Substitutions in a minibinder against a Mesorhizobium YopX domain protein

The starting design is an 83-residue helical minibinder that lies across the strands of its target, a YopX protein domain-containing protein from Mesorhizobium.

Target sequence: MGERIIARHKARGDDGTIYDITEIQEFEEHRTVNGEWVRWDGFKRLELDGGGYLNWKGDDAFEIVSTGEIIRKIS

Starting design: SEDEIINKYRNLNRKLISVLFDAIDDPDPDLFEDRLEEFEDIADEVIELFEETGGKFSNLENQFKDQIKEYFSTLIEIYEENQ

This is the structural model for those sequences.
């Protein structure tokens, strides 16, 4: 199981709090019996830098999974 | 917990990808129905997990639906190329 960071985002909550968000791509790698490497991408996921998970809400917002709070993407 | 739910999704996705890796290593047409059955059993577990979580991880769940379709198509292609 491998992971790579593919983006970082910032979002603002209604109270003005700024959230730092990391977008991660998971992947699996396998060396075949012929000695070749094969890679398959798994999920992309969104994490708050302080802990916790998010869903995208359209193109310009996120939902914090634990609270349901919608925060607005600013970058 | 949310970490436990995420880990369940990750483990199921790894199992599906592992069926693909096994098929790449041994594309014997006689194994196709066994591979398909294994794949479908794991996909059923994913559906059960979607029902248990009630859409709480909506972005990940939508991705998983698309990825299962892609993995299934790839499994079929592996065995078609070795017919």
């Amino acid at each position: 199981m491998g992971e790579r960071i593919i983006a970082r985002h910032k979002a603002r909550g209604d109270d003005g709090t700024i959230y730092d968000i990391t977008e991660i791509q998971e992947f699996e790698e396998h060396r075949t019996v012929n000695g070749e490497w094969v890679r398959w991408d798994g999920f992309k996921r969104l994490e708050l830098d302080g802990g916790g998970y998010l869903n995208w809400k359209g193109d310009d917002a996120f939902e914090i999974v634990s609270t349901g709070e919608i925060i607005r993407k600013i970058s | 917990s949310e970490d436990e739910i995420i880990n369940k999704y990750r483990n199921l996705n790894r199992k599906l990808i592992s069926v693909l890796f096994d098929a790449i290593d041994d594309p014997d047409p006689d194994l196709f129905e066994d591979r398909l059955e294994e794949f479908e059993d794991i996909a059923d577990e994913v559906i059960e997990l979607f029902e248990e979580t009630g859409g709480k991880f909506s972005n990940l769940e939508n991705q998983f639906k698309d990825q299962i379709k892609e993995y299934f198509s790839t499994l079929i292609e592996i065995y078609e190329e070795n017919q």

The binder's first and third helices surround the target's Trp40 and Phe43, while the loop leading into the third helix meets the target's Tyr53, Asn55 and Val65. All structures and outcomes here are computed predictions about the interface, not measurements. Each trial makes one substitution in the current lead, which at first is the starting design.

Trial 1. Problem: The binder's loop residue Lys56 touches the target's Val65 and hydrogen-bonds through its backbone to Asn55. Does Lys56 to Arg improve binding? Solution: No, predicted binding stays about the same. Arginine loses the Val65 contact but keeps the backbone bond, which may matter more.

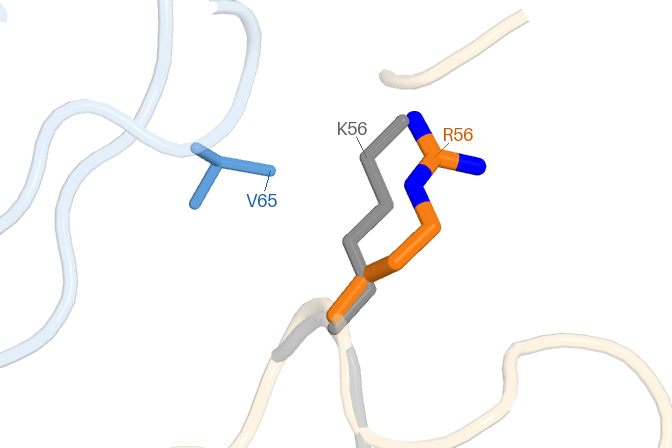
Lys56 to Arg beside the target's Val65, with the old side chain gray, the new one orange and target residues blue. These views use one predicted model apiece and draw its polar contacts as dashes; the discussion ignores those that don't recur across predictions.

Trial 2. Problem: Does Lys56 to Ile, at that same site beside the target's Val65 and Asn55, give a tighter or a looser binder? Solution: Neither; predicted affinity matches the current lead. Isoleucine keeps both interactions, so the positive charge appears dispensable.

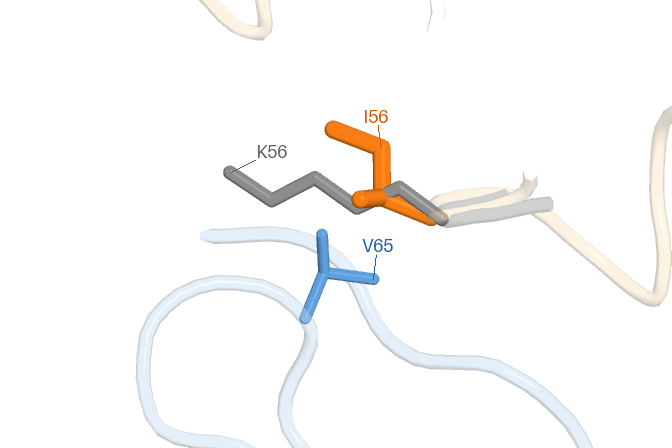
Lys56 to Ile, with the target's Val65.

Trial 3. Problem: The binder's Phe57, in the same loop, rests against the target's Tyr53 and Val65. Say whether Phe57 to Asn raises binding. Solution: It doesn't; it lowers predicted binding. Asparagine leaves Tyr53 and only grazes Asn55 and Val65. A small polar group probably cannot cover this aromatic and aliphatic patch as the ring does.

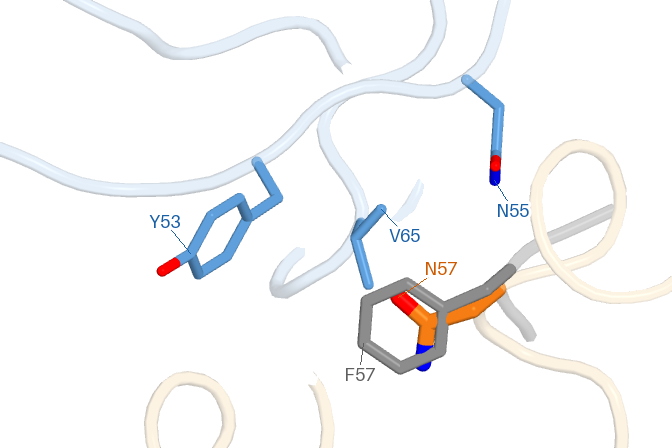
Phe57 to Asn, with the target's Tyr53, Asn55 and Val65.

Trial 4. Problem: Near the start of the binder's third helix, Asn59 lies against the target's Asn55 and makes a backbone hydrogen bond to it. How does Asn59 to Arg compare with the current lead? Solution: It matches it closely in predicted affinity. Arginine reaches the target's Trp56 but gives up both interactions with Asn55, and the gain and loss may cancel.

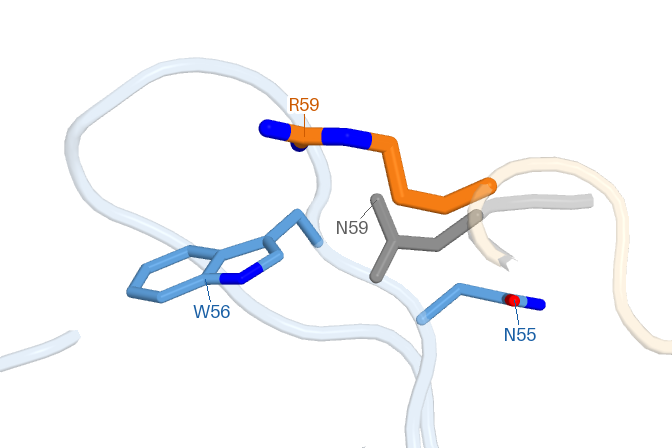
Asn59 to Arg, with the target's Asn55 and Trp56.

Trial 5. Problem: Arg14, in the binder's first helix, touches the target's Met1 and Glu28 and forms a salt bridge with the latter. Does Arg14 to Met weaken or strengthen the grip? Solution: Neither, the modelled grip is essentially unchanged. Methionine touches both residues without the salt bridge, suggesting that a long side chain serves here even when uncharged.

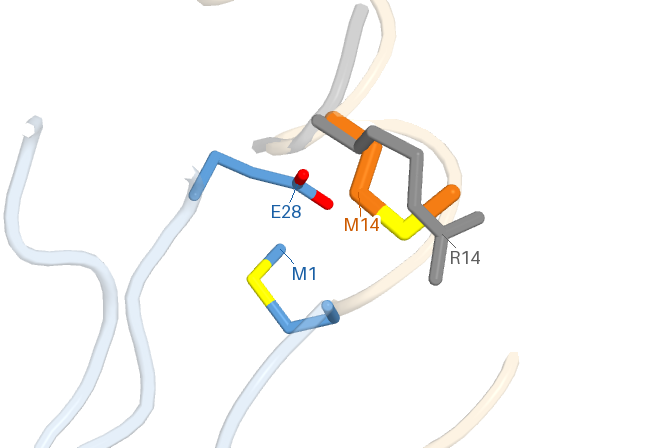
Arg14 to Met, with the target's Met1 and Glu28.

Trial 6. Problem: Does Arg14 to Lys, replacing the same partner of the target's Met1 and Glu28, make the binder bind better? Solution: No, computed binding holds level. Lysine stays against both residues but forms no salt bridge despite its charge, another sign that this ion pair adds little.

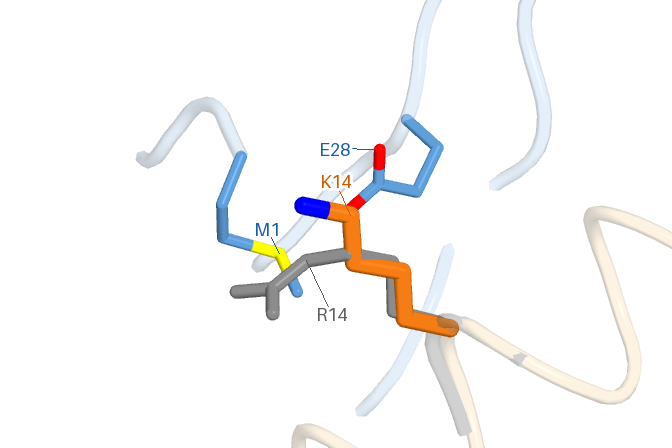
Arg14 to Lys, with the target's Met1 and Glu28.

Trial 7. Problem: Phe21, in the binder's first helix, spreads across the target's Glu28, Glu29, His30, Val38 and Trp40. Is the Phe21 to Pro variant tighter or looser than the current lead? Solution: Looser, in the prediction. Proline retains only His30 and Trp40, and contacts shift elsewhere along the interface. Lacking a backbone amide hydrogen, it probably disturbs the helix that positions its neighbors.

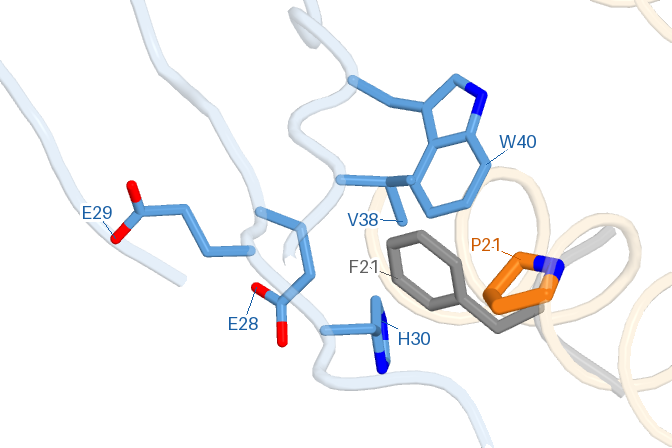
Phe21 to Pro, with the target's Glu28, Glu29, His30, Val38 and Trp40.

Trial 8. Problem: At the start of the binder's first helix, Glu2 touches the target's Tyr53 and Ser66 and hydrogen-bonds to the Ser66 backbone. Say whether Glu2 to Asp raises binding. Solution: It doesn't; predicted binding is flat. The shorter acid keeps Tyr53 but loses Ser66, so that hydrogen bond seems to contribute little.

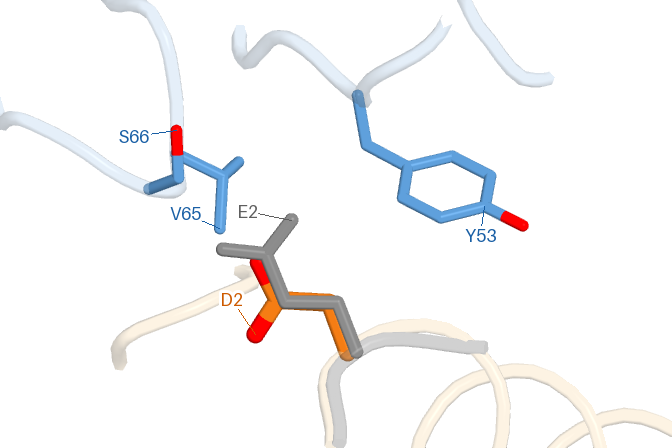
Glu2 to Asp, with the target's Tyr53, Val65 and Ser66.

Trial 9. Problem: Asp25, in the binder's first helix, touches the target's His30 and Val33, hydrogen-bonding to His30 and to the Val33 backbone. How does Asp25 to Glu compare in affinity? Solution: It is predicted to match the current lead. The longer acid trades His30 for contact with Thr32 while keeping its hold on Val33, which may explain the even result.

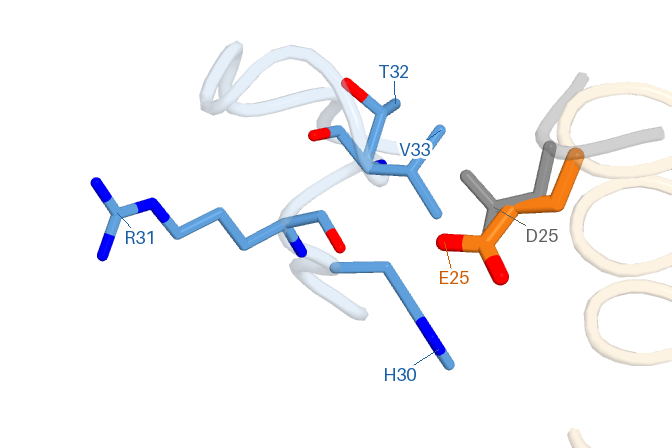
Asp25 to Glu, with the target's His30, Arg31, Thr32 and Val33.

Trial 10. Problem: Does Phe21 to Ile, replacing the ring that spans the target's Glu28 to His30, Val38 and Trp40, weaken or strengthen the grip? Solution: Neither, the predicted grip hardly moves. Isoleucine keeps only His30 and Trp40, just as proline does. This suggests that proline's penalty comes from its effect on the helix more than from the missing ring.

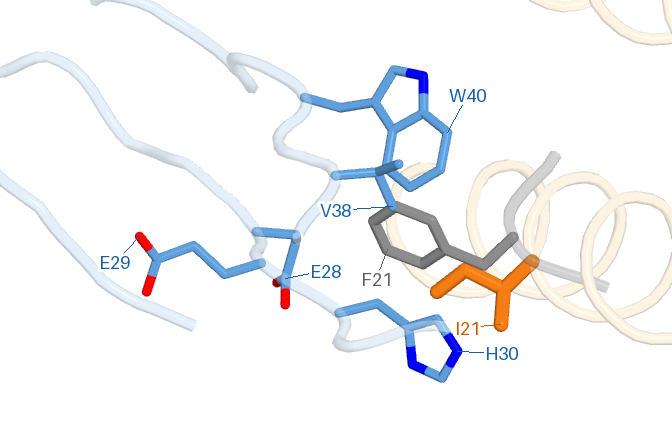
Phe21 to Ile, with the target's Glu28, Glu29, His30, Val38 and Trp40.

Trial 11. Problem: Ser58 opens the binder's third helix and hydrogen-bonds through its backbone to the target's Asn55. Does Ser58 to Thr improve binding? Solution: No, modelled binding is about the same. Threonine keeps that bond and adds a side-chain bond to Asn55. Losses elsewhere, including the contact between the binder's Tyr9 and the target's Phe43, may offset it.

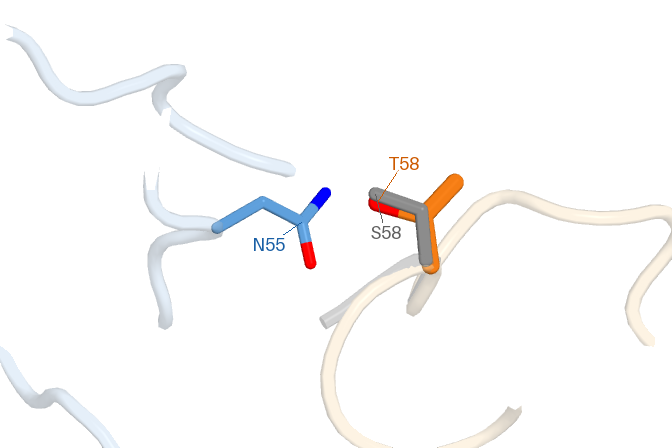
Ser58 to Thr, with the target's Asn55.

Trial 12. Problem: Does Lys56 to Val, in the binder loop that meets the target's Val65 and Asn55, bind more tightly or more loosely? Solution: Neither; predicted affinity matches the current lead. Valine loses Val65 but preserves the backbone bond to Asn55. Arginine and isoleucine preserve it too, so the main chain seems to do the work here.

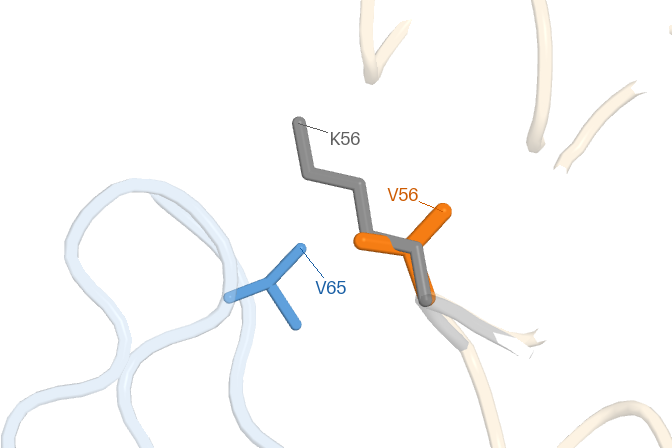
Lys56 to Val, with the target's Val65.

Trial 13. Problem: Say whether Phe21 to Leu, at the binder's broad contact around the target's His30 and Trp40, raises binding. Solution: It doesn't; computed binding is level. Leucine holds His30 and Trp40 while releasing Glu28, Glu29 and Val38. As with isoleucine, a hydrophobic residue that fits a helix appears sufficient.

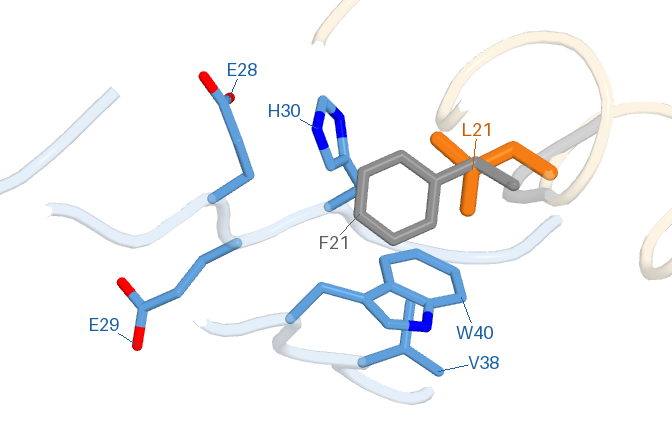
Phe21 to Leu, with the target's Glu28, Glu29, His30, Val38 and Trp40.

Trial 14. Problem: The binder's Asn59 touches the target's Asn55 and bonds to it through the backbone. How does Asn59 to Ser compare with the current lead? Solution: It outperforms it in predicted affinity and becomes the current lead. Serine keeps both Asn55 interactions, touches the target's Trp56 and hydrogen-bonds to the Trp56 backbone. Its small hydroxyl side chain probably lets it engage both residues comfortably, whereas arginine exchanges one for the other.

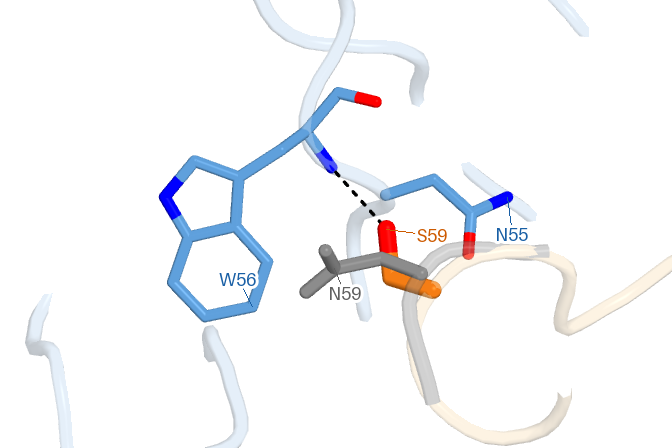
Asn59 to Ser, with the target's Asn55 and Trp56.

Trial 15. Problem: In the current lead, now carrying Ser59, Ile24 of the first helix only brushes the target's Thr32, Val38 and Trp40. Does Ile24 to Leu weaken or strengthen the grip? Solution: Neither, the predicted grip is essentially unchanged. Leucine settles against Val38 and Trp40, but the binder's Tyr71 loses its contact with Trp40, perhaps cancelling the gain.

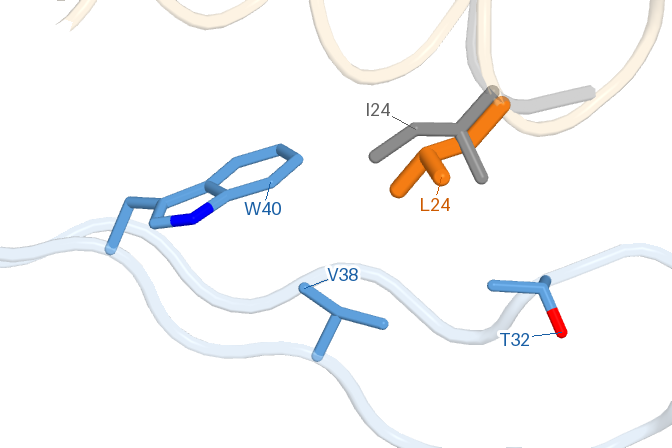
Ile24 to Leu, with the target's Thr32, Val38 and Trp40.

Trial 16. Problem: Ile6, in the binder's first helix, leans on the target's Tyr53. Does Ile6 to Leu make the binder bind better? Solution: No, predicted binding stays about the same. Leucine meets the same ring, which apparently accepts either hydrophobic shape.

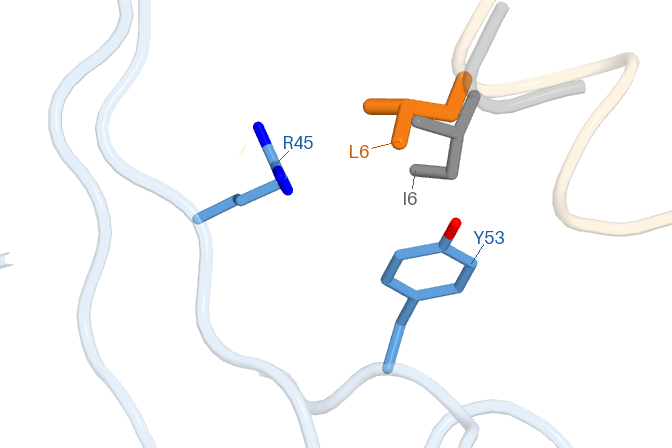
Ile6 to Leu, with the target's Arg45 and Tyr53.

Trial 17. Problem: Nearby in that helix, the binder's Asp3 hydrogen-bonds to the target's Tyr53. Is Asp3 to Asn a tighter or a looser binder? Solution: Neither; modelled affinity matches the current lead. The neutral amide keeps the hydrogen bond, so the negative charge seems unnecessary.

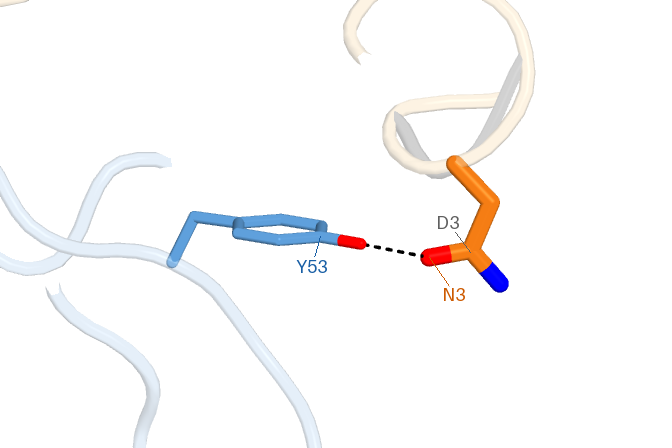
Asp3 to Asn, with the target's Tyr53.

Trial 18. Problem: Asn13, midway along the binder's first helix, lightly touches the target's Gly42 and Phe43 in the current lead. Say whether Asn13 to Thr raises binding. Solution: It does, according to the prediction, and the variant becomes the current lead. Threonine touches the same residues just as lightly. Elsewhere, the binder's Glu2 gains contact with the target's Val65, while the binder's Gln67 loses its hold on Gly42. These contacts do not explain the gain.

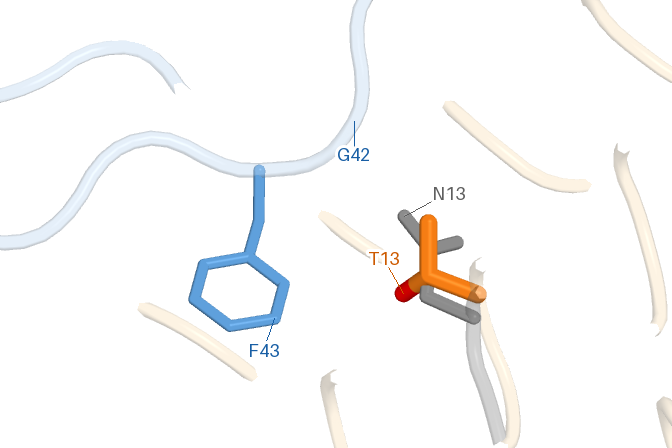
Asn13 to Thr, with the target's Gly42 and Phe43.

The best design overall carries Asn59 to Ser and Asn13 to Thr. It is predicted to bind far better than the starting design, and its modelled interface is a confident one.

Final design: SEDEIINKYRNLTRKLISVLFDAIDDPDPDLFEDRLEEFEDIADEVIELFEETGGKFSSLENQFKDQIKEYFSTLIEIYEENQ

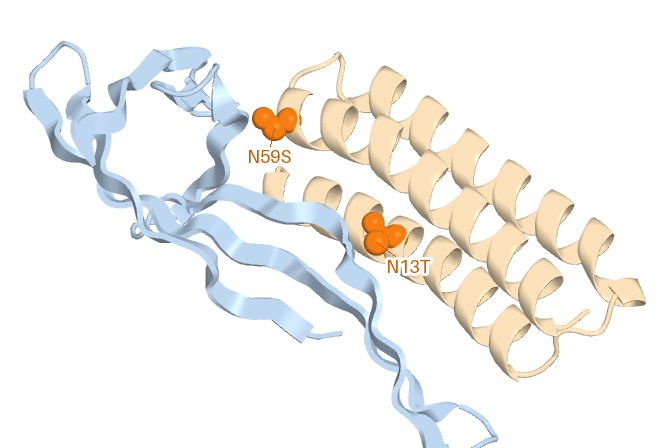
The whole final complex, with the target pale blue, the binder pale orange and the side chains that differ from the start as orange spheres.

The predictions favor a binder that covers this target's aromatic residues with hydrophobic side chains. The binder's Phe57 and either isoleucine or leucine at position 6 cover the target's Tyr53. At binder position 21, phenylalanine, isoleucine or leucine serves against the target's His30 and Trp40. The binder's Ile17, Leu20, Ile24 and Thr74 also meet Trp40, and its Tyr9, Leu60 and Phe64 gather around the target's Phe43, although of these only Ile24 is tested.

Around the target's Asn55, the favored arrangement uses backbone hydrogen bonds from binder positions 56, 58 and 59, with a small serine at 59 also reaching the target's Trp56. Threonine is preferred to asparagine at binder position 13, for reasons that remain unclear. Charge appears optional at binder positions 3, 14 and 56, and either acid serves at 2 and 25. The predictions argue against a proline in the first helix at position 21, and against replacing the ring at 57 with a small polar side chain such as asparagine.